Our target was an MliC family protein from Burkholderiales, or possibly one domain of it. Its sequence was: MRRPGRAGAAGACAHSGPAATAPERVVRYACDRGETLEVRYRSHPDVAVLSYHGQRFELPIQPSGSGFAYGDGRHNLRGKGDALTLEVGRMVPLQCTAQP

The site was a patch of strands and neighbouring loops, offering a mix of aromatic, greasy and positively charged side chains. Against it stood a helical minibinder of 92 residues, with this starting sequence: MRAVERFLEELAEELRRRGVSEEERRAELRELREALEEEGEEEAERFVREIYRELGGRGAEALFYDPRLAFRLIDRAPSEELRKVLWAIFAQ

Predicted structure:
Amino acid sequence: MRRPGRAGAAGACAHSGPAATAPERVVRYACDRGETLEVRYRSHPDVAVLSYHGQRFELPIQPSGSGFAYGDGRHNLRGKGDALTLEVGRMVPLQCTAQP
Amino acid sequence: MRAVERFLEELAEELRRRGVSEEERRAELRELREALEEEGEEEAERFVREIYRELGGRGAEALFYDPRLAFRLIDRAPSEELRKVLWAIFAQ
Repeated sequence: MRRPGRAGAAGACAHSGPAATAPERVVRYACDRGETLEVRYRSHPDVAVLSYHGQRFELPIQPSGSGFAYGDGRHNLRGKGDALTLEVGRMVPLQCTAQP
Repeated sequence: MRAVERFLEELAEELRRRGVSEEERRAELRELREALEEEGEEEAERFVREIYRELGGRGAEALFYDPRLAFRLIDRAPSEELRKVLWAIFAQ
């Protein structure tokens, strides 16, 4: 069965978001346009949860060639390392960097 | 309905710039116009003029760059129909 993420090995898997050693990992991001985000990365099921300007998003993990991806097609989180892009519908994507 | 017409025209142009098809733009803007018209002329104008006041001289296209205002607009819509149409335009 295919797993979420890709690790570069044969049979490709989706990469999970930043470290999932605990049931939930919380990462804060500093973003462009003066924005900040807090994303909760959960396991079983693999989802990313965030609130953005009063709207709550629960985004399931998606296959990714490099880095990690969560989304439902209209709302997406995509990232690699410390970098994250949030896409909400037709709004201009938000570019973010994980804070220490 | 002077502010309403300006709002519709500015959204139409930005949706075009973002690659939304003519068919989709026409359908969504018709739904938005109809939802605004159901509020009554004076109420629709008041709602849209408040949006422009918060935009501070910017056109409606700025809502695509300002999620705080866009989501507040959606959340404060005076009817469920208007709220759904605005959500579809910005967040779907």

Every structure and every verdict on binding that follows was computed, and none was measured.

In the starting model, the binder wrapped around the target's R90. Binder residues L15, V20 and F64 lay against that arginine, E24 and E28 formed salt bridges with it, and R18, A88, I89 and F90 made hydrogen bonds to it. Nearby, the binder's P67 and F71 rested on the target's Y52, H53 and M91. Each trial made one edit to the working design, the best one so far.

We began with L15Y, in the binder's first helix, where leucine touched the target's R90. If tyrosine went in here, the prediction ran, binding would weaken sharply. No reliable complex emerged, so there were no new contacts to inspect. A rigid ring with a polar tip may simply have been too much for the space beside the arginine.

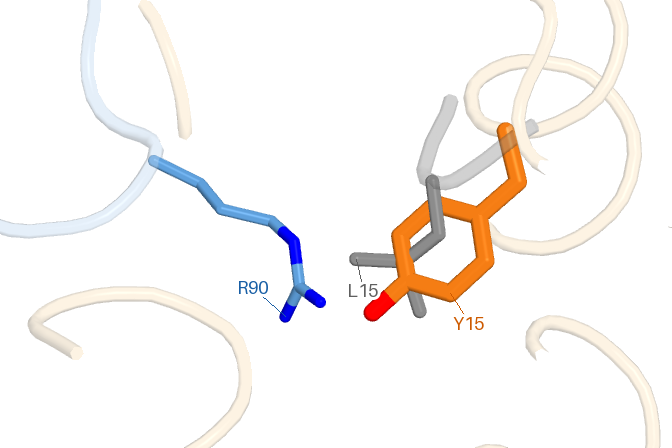
L15Y is shown beside the target's R90, with the old side chain in gray, the new one in orange and target residues in blue. The close-ups each come from a single predicted structure, whose polar contacts are dashed; the text goes by what most predictions agree on, which may be fewer bonds.

Next came F90W, in the sixth helix. The binder's F90 shared a backbone hydrogen bond with the target's R90, the matching numbers being a coincidence. This variant's predicted affinity was lower than the working design's, and its placement was uncertain. Tryptophan can make the same backbone bond, so the trouble presumably lay in fitting its larger ring.

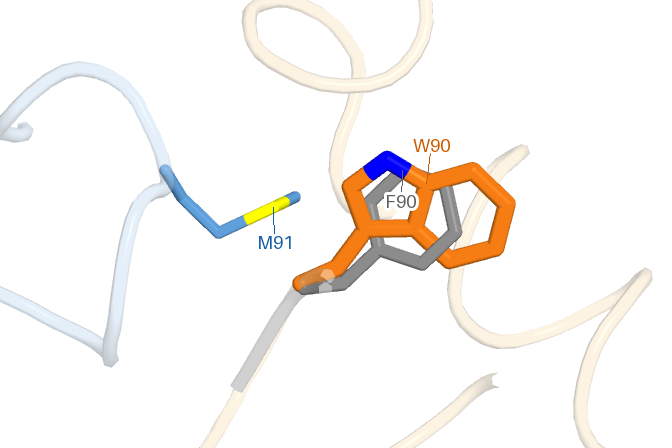
F90W is shown with the target's M91.

F90L replaced the same backbone-bonded phenylalanine with a smaller, nonaromatic residue. It rendered the binder far less potent in the prediction, again without a dependable pose. With both a larger and a smaller hydrophobic side chain faring worse, shape seemed to matter here beyond greasiness.

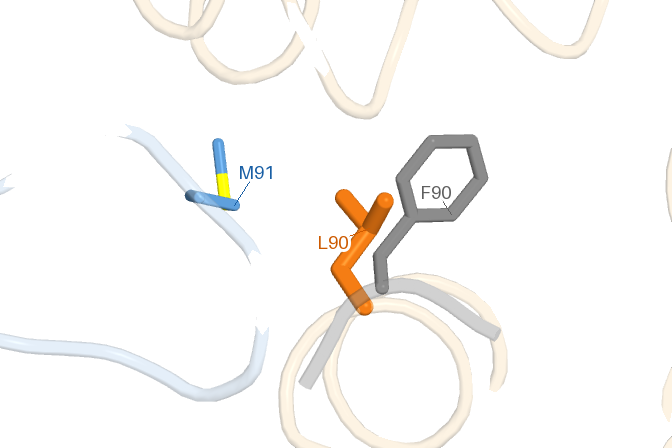
F90L is shown with the target's M91.

P67L took us to the fifth helix, where proline lay against the target's Y52, H53 and M91. Predicted binding after this edit was weaker. Leucine kept Y52 and M91, let go of H53 and reached the target's L86 and V88. Meanwhile, the binder's F71 traded Q55 and M91 for F57, and its W87 lost Q55. The longer side chain probably disturbed its neighbours' seating, and proline's rigidity may also have been missed.

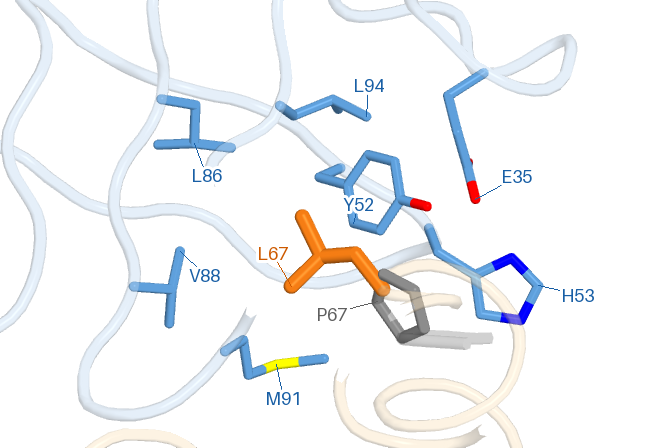
P67L is shown among the target's E35, Y52, H53, L86, V88, M91 and L94.

F90Y added just a hydroxyl to the binder residue whose backbone bonded to the target's R90. As for predicted binding, it suffered badly, and no trustworthy arrangement was found. Taken with tryptophan and leucine, this suggested a snug, nonpolar space suited to phenylalanine, which may have positioned the binder's tail for its backbone bonds.

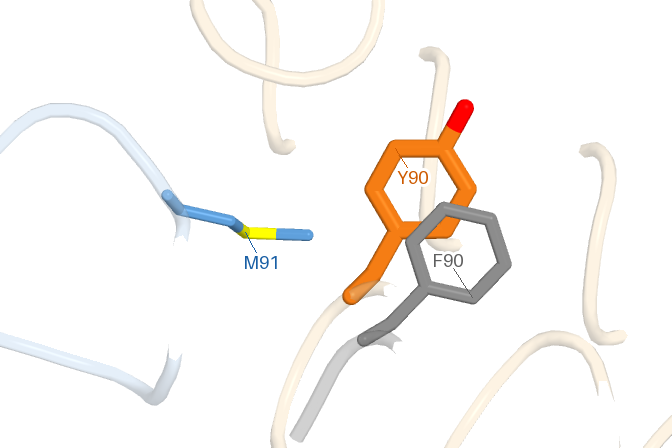
F90Y is shown with the target's M91.

Then came Y65R, in the fourth helix, where tyrosine leaned on the target's V92. What happened to modelled binding was that it went up. Arginine still touched V92, and its backbone now made a hydrogen bond to the target's R33. Its long aliphatic stem could plausibly stand in for the ring while letting the main chain settle closer. Y65R entered the working design.

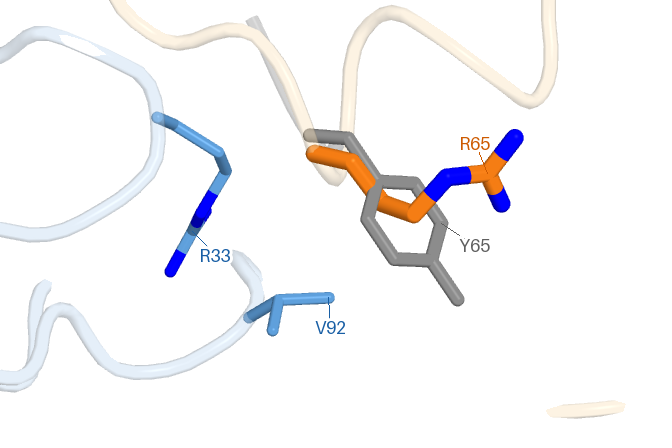
Y65R is shown with the target's R33 and V92.

V20W lay in the loop after the first helix, where valine only grazed the target's R90. With tryptophan introduced, binding was expected to weaken greatly, and the binder found no convincing position. A light contact need not mean spare room, and the bulky ring likely crowded the residues around the arginine.

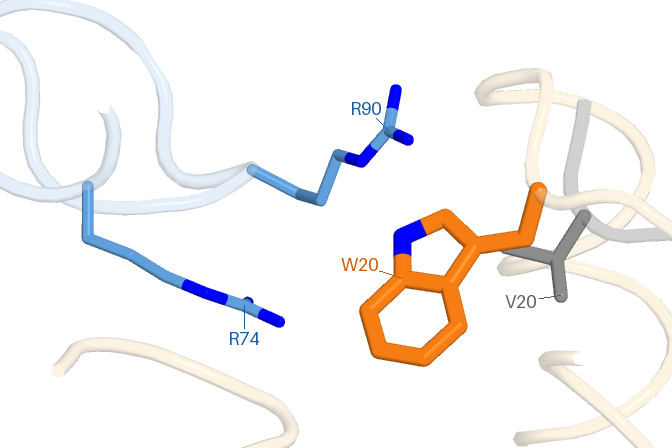
V20W is shown with the target's R74 and R90.

F71W enlarged a ring in the fifth helix that touched the target's Y52, H53, Q55 and M91. The variant's computed affinity was similar to the working design's. Tryptophan kept all of these except M91. The binder's P67 left Y52 for R33, E35 and V92, while its R65 lost V92 and its R68 lost H53. This surface apparently accepted either aromatic, with gains and losses cancelling, and phenylalanine stayed.

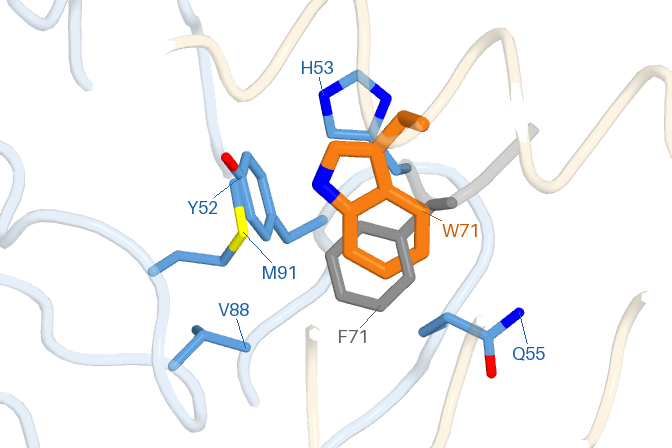
F71W is shown with the target's Y52, H53, Q55, V88 and M91.

F64D altered a fourth-helix residue that pressed against the target's R90 and bonded, backbone to backbone, with its V92. The edit left the binder much less potent by prediction, with no credible complex. Aspartate can pair with arginine, but it probably could not replace the ring's broad surface, and burying its charge would have been costly.

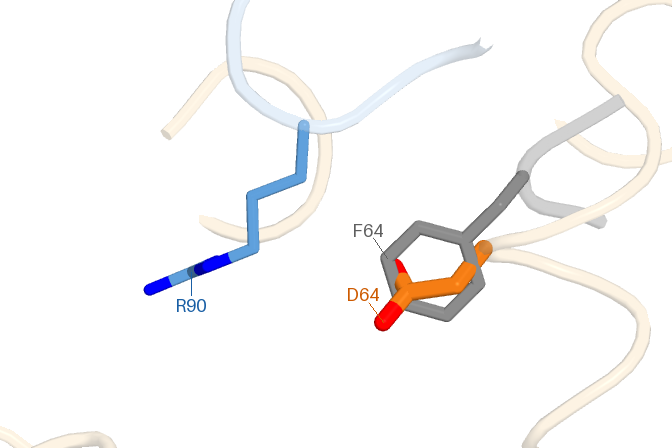
F64D is shown with the target's R90.

E28R reversed a charge in the second helix, where glutamate formed a salt bridge with the target's R90. Modelled binding afterwards was far weaker, and the pose could not be pinned down. The likely reason was that an attraction had become a repulsion between arginines.

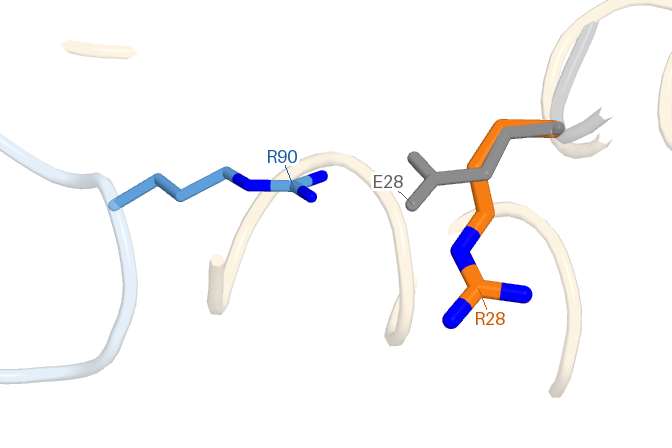
E28R is shown with the target's R90, the variant laid onto the earlier design's pose.

F90Y was then tried with Y65R in place, the phenylalanine still bonding through its backbone to the target's R90. On this background, predicted binding suffered heavily, once more without a settled pose. The gain at binder position 65 evidently did not make the hydroxyl easier to accommodate.

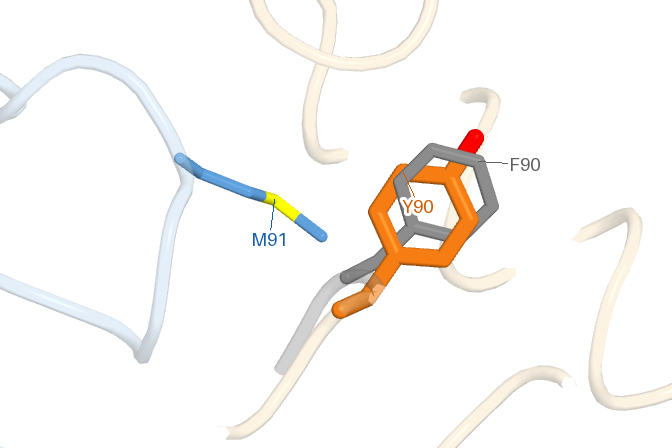
F90Y is shown with the target's M91, the variant laid onto the earlier design's pose.

A70R put a long, charged side chain in the fifth helix, where alanine sat against the target's M91. What binding did in the model was drop steeply, and no reliable placement survived. Alanine's methyl group probably fitted a tight, greasy gap with little room for arginine or its charge.

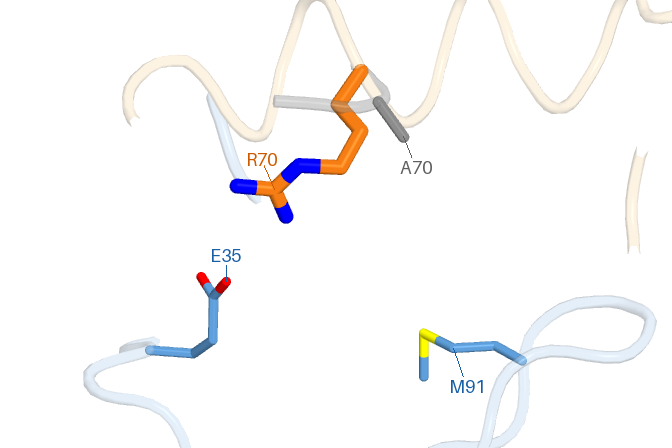
A70R is shown with the target's E35 and M91.

R49E reversed a charge in the third helix, at a position with no lasting contact with the target. If glutamate was introduced, the calculation said, binding would improve. The new residue made no steady contact either. Elsewhere, the binder's F90 gained a backbone hydrogen bond with the target's M91, while its F71 lost touch with that methionine. These shifts do not really explain the gain, though a more negative binder might suit an arginine-rich site. R49E was carried forward.

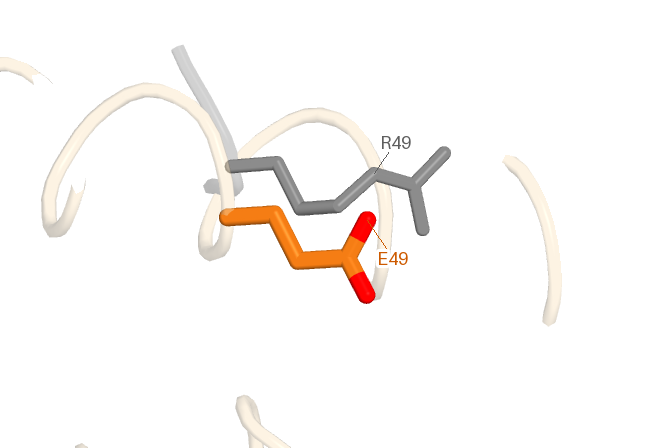
R49E is shown with no target residue close enough to be drawn.

A91I was near the end of the sixth helix, where alanine's backbone made a hydrogen bond to the target's H75. This variant's predicted affinity was higher than the working design's. In place of that bond, isoleucine nestled against the target's F57 and V88 and formed a backbone hydrogen bond with G89. The binder's P67 lost Y52, and its F90 lost the recent bond to M91. The branched side chain likely covered a hydrophobic patch beyond alanine's reach, outweighing those losses. A91I joined Y65R and R49E.

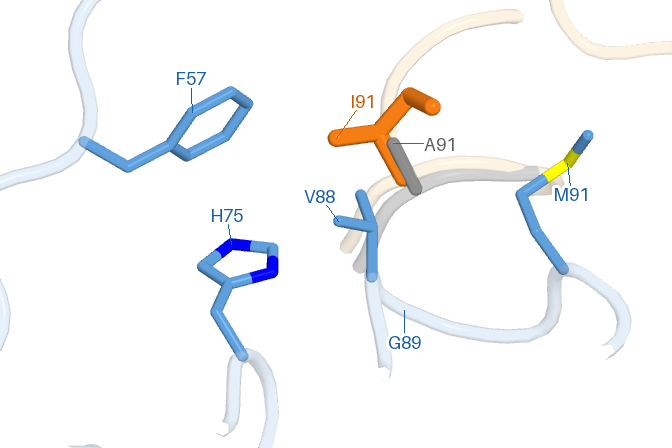
A91I is shown with the target's F57, H75, V88, G89 and M91.

K84E reversed another charge, this time in the sixth helix, where lysine had no persistent partner on the target. It made the binder neither more nor less potent, as far as the prediction could tell. Glutamate found no partner either, and the binder's W87 lost a contact with the target's F57. Added negative charge was apparently no general recipe, and lysine remained.

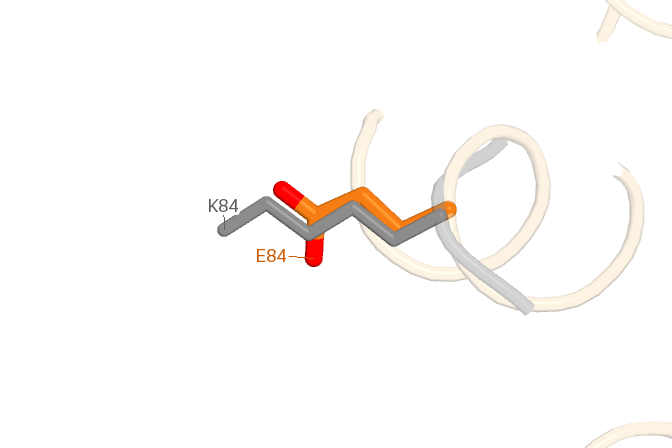
K84E is shown with no target residue close enough to be drawn.

E28R came up again on the updated working design, whose glutamate still formed its salt bridge with the target's R90. Predicted binding after the edit was much weaker. This time there was a pose, but a shifted one, with the new arginine near the like charge of the target's R74. The binder's L15, R18 and V20 all lost hold of R90. Its D75 picked up the target's H53 and its F71 regained M91, apparently poor compensation for opening up the arginine's pocket.

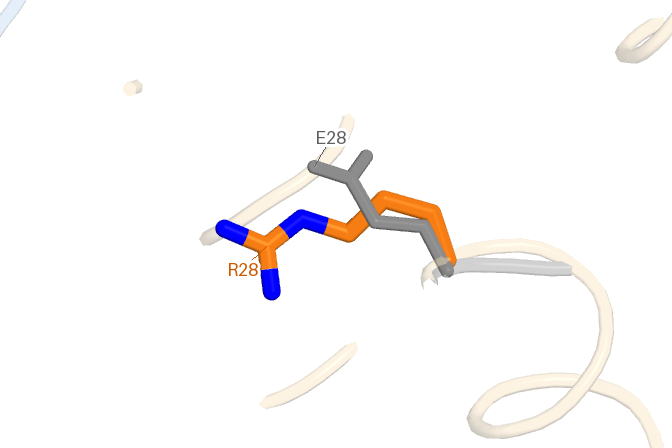
E28R is shown with the old binder laid onto the new pose and no target residue close enough to be drawn.

D66L sat in the loop between the fourth and fifth helices, where aspartate just brushed the target's M91. In this case, computed binding was essentially unaffected. Leucine made similarly faint contact. The binder's P67 regained Y52, and its I91 gained M91 but lost the backbone bond to G89. The position seemed too peripheral for a greasy side chain to pay off, and the edit was not kept.

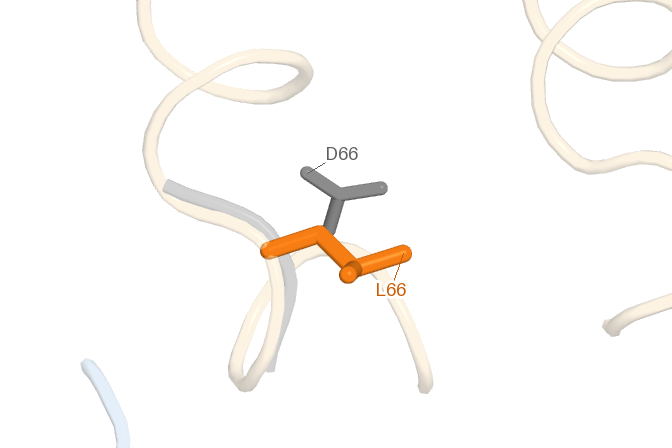
D66L is shown with no target residue close enough to be drawn.

The best design overall was therefore R49E/Y65R/A91I, with a confidently modelled interface and predicted binding far stronger than at the start. Its sequence was: MRAVERFLEELAEELRRRGVSEEERRAELRELREALEEEGEEEAERFVEEIYRELGGRGAEALFRDPRLAFRLIDRAPSEELRKVLWAIFIQ

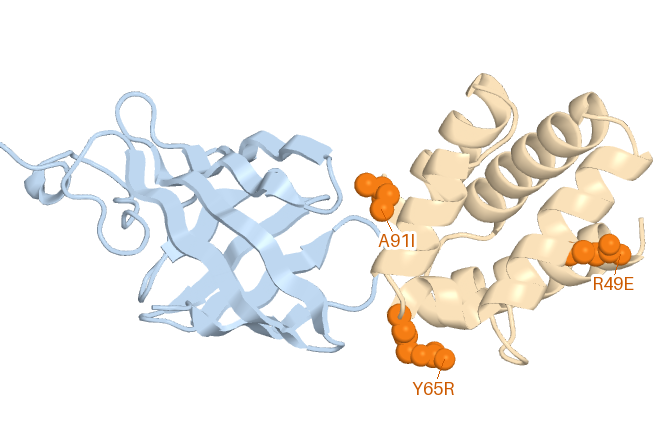
The whole final complex is shown with the target in pale blue, the binder in pale orange and the side chains that differ from the start as orange spheres.

So what did this target want? Above all, the predictions favored a close-fitting pocket for its R90. On the binder, that meant acidic partners at E24 and E28, compact hydrophobic walls at L15 and V20, an aromatic ring at F64, and backbone hydrogen bonds from positions 88 to 90, with phenylalanine preferred at 90 over every replacement tried.

Around that pocket, they favored small binder residues, P67 and A70, against the target's M91, and an aromatic at binder position 71 over the target's Y52, H53 and Q55. They also favored arginine at binder position 65, beside the target's R33 and V92, and isoleucine at 91, against its F57 and V88. Glutamate at binder position 49 helped for reasons that stayed unclear. The things to avoid, by these predictions, were extra bulk around the target's R90, a positive charge at binder position 28, and charged replacements for the binder's F64 or A70.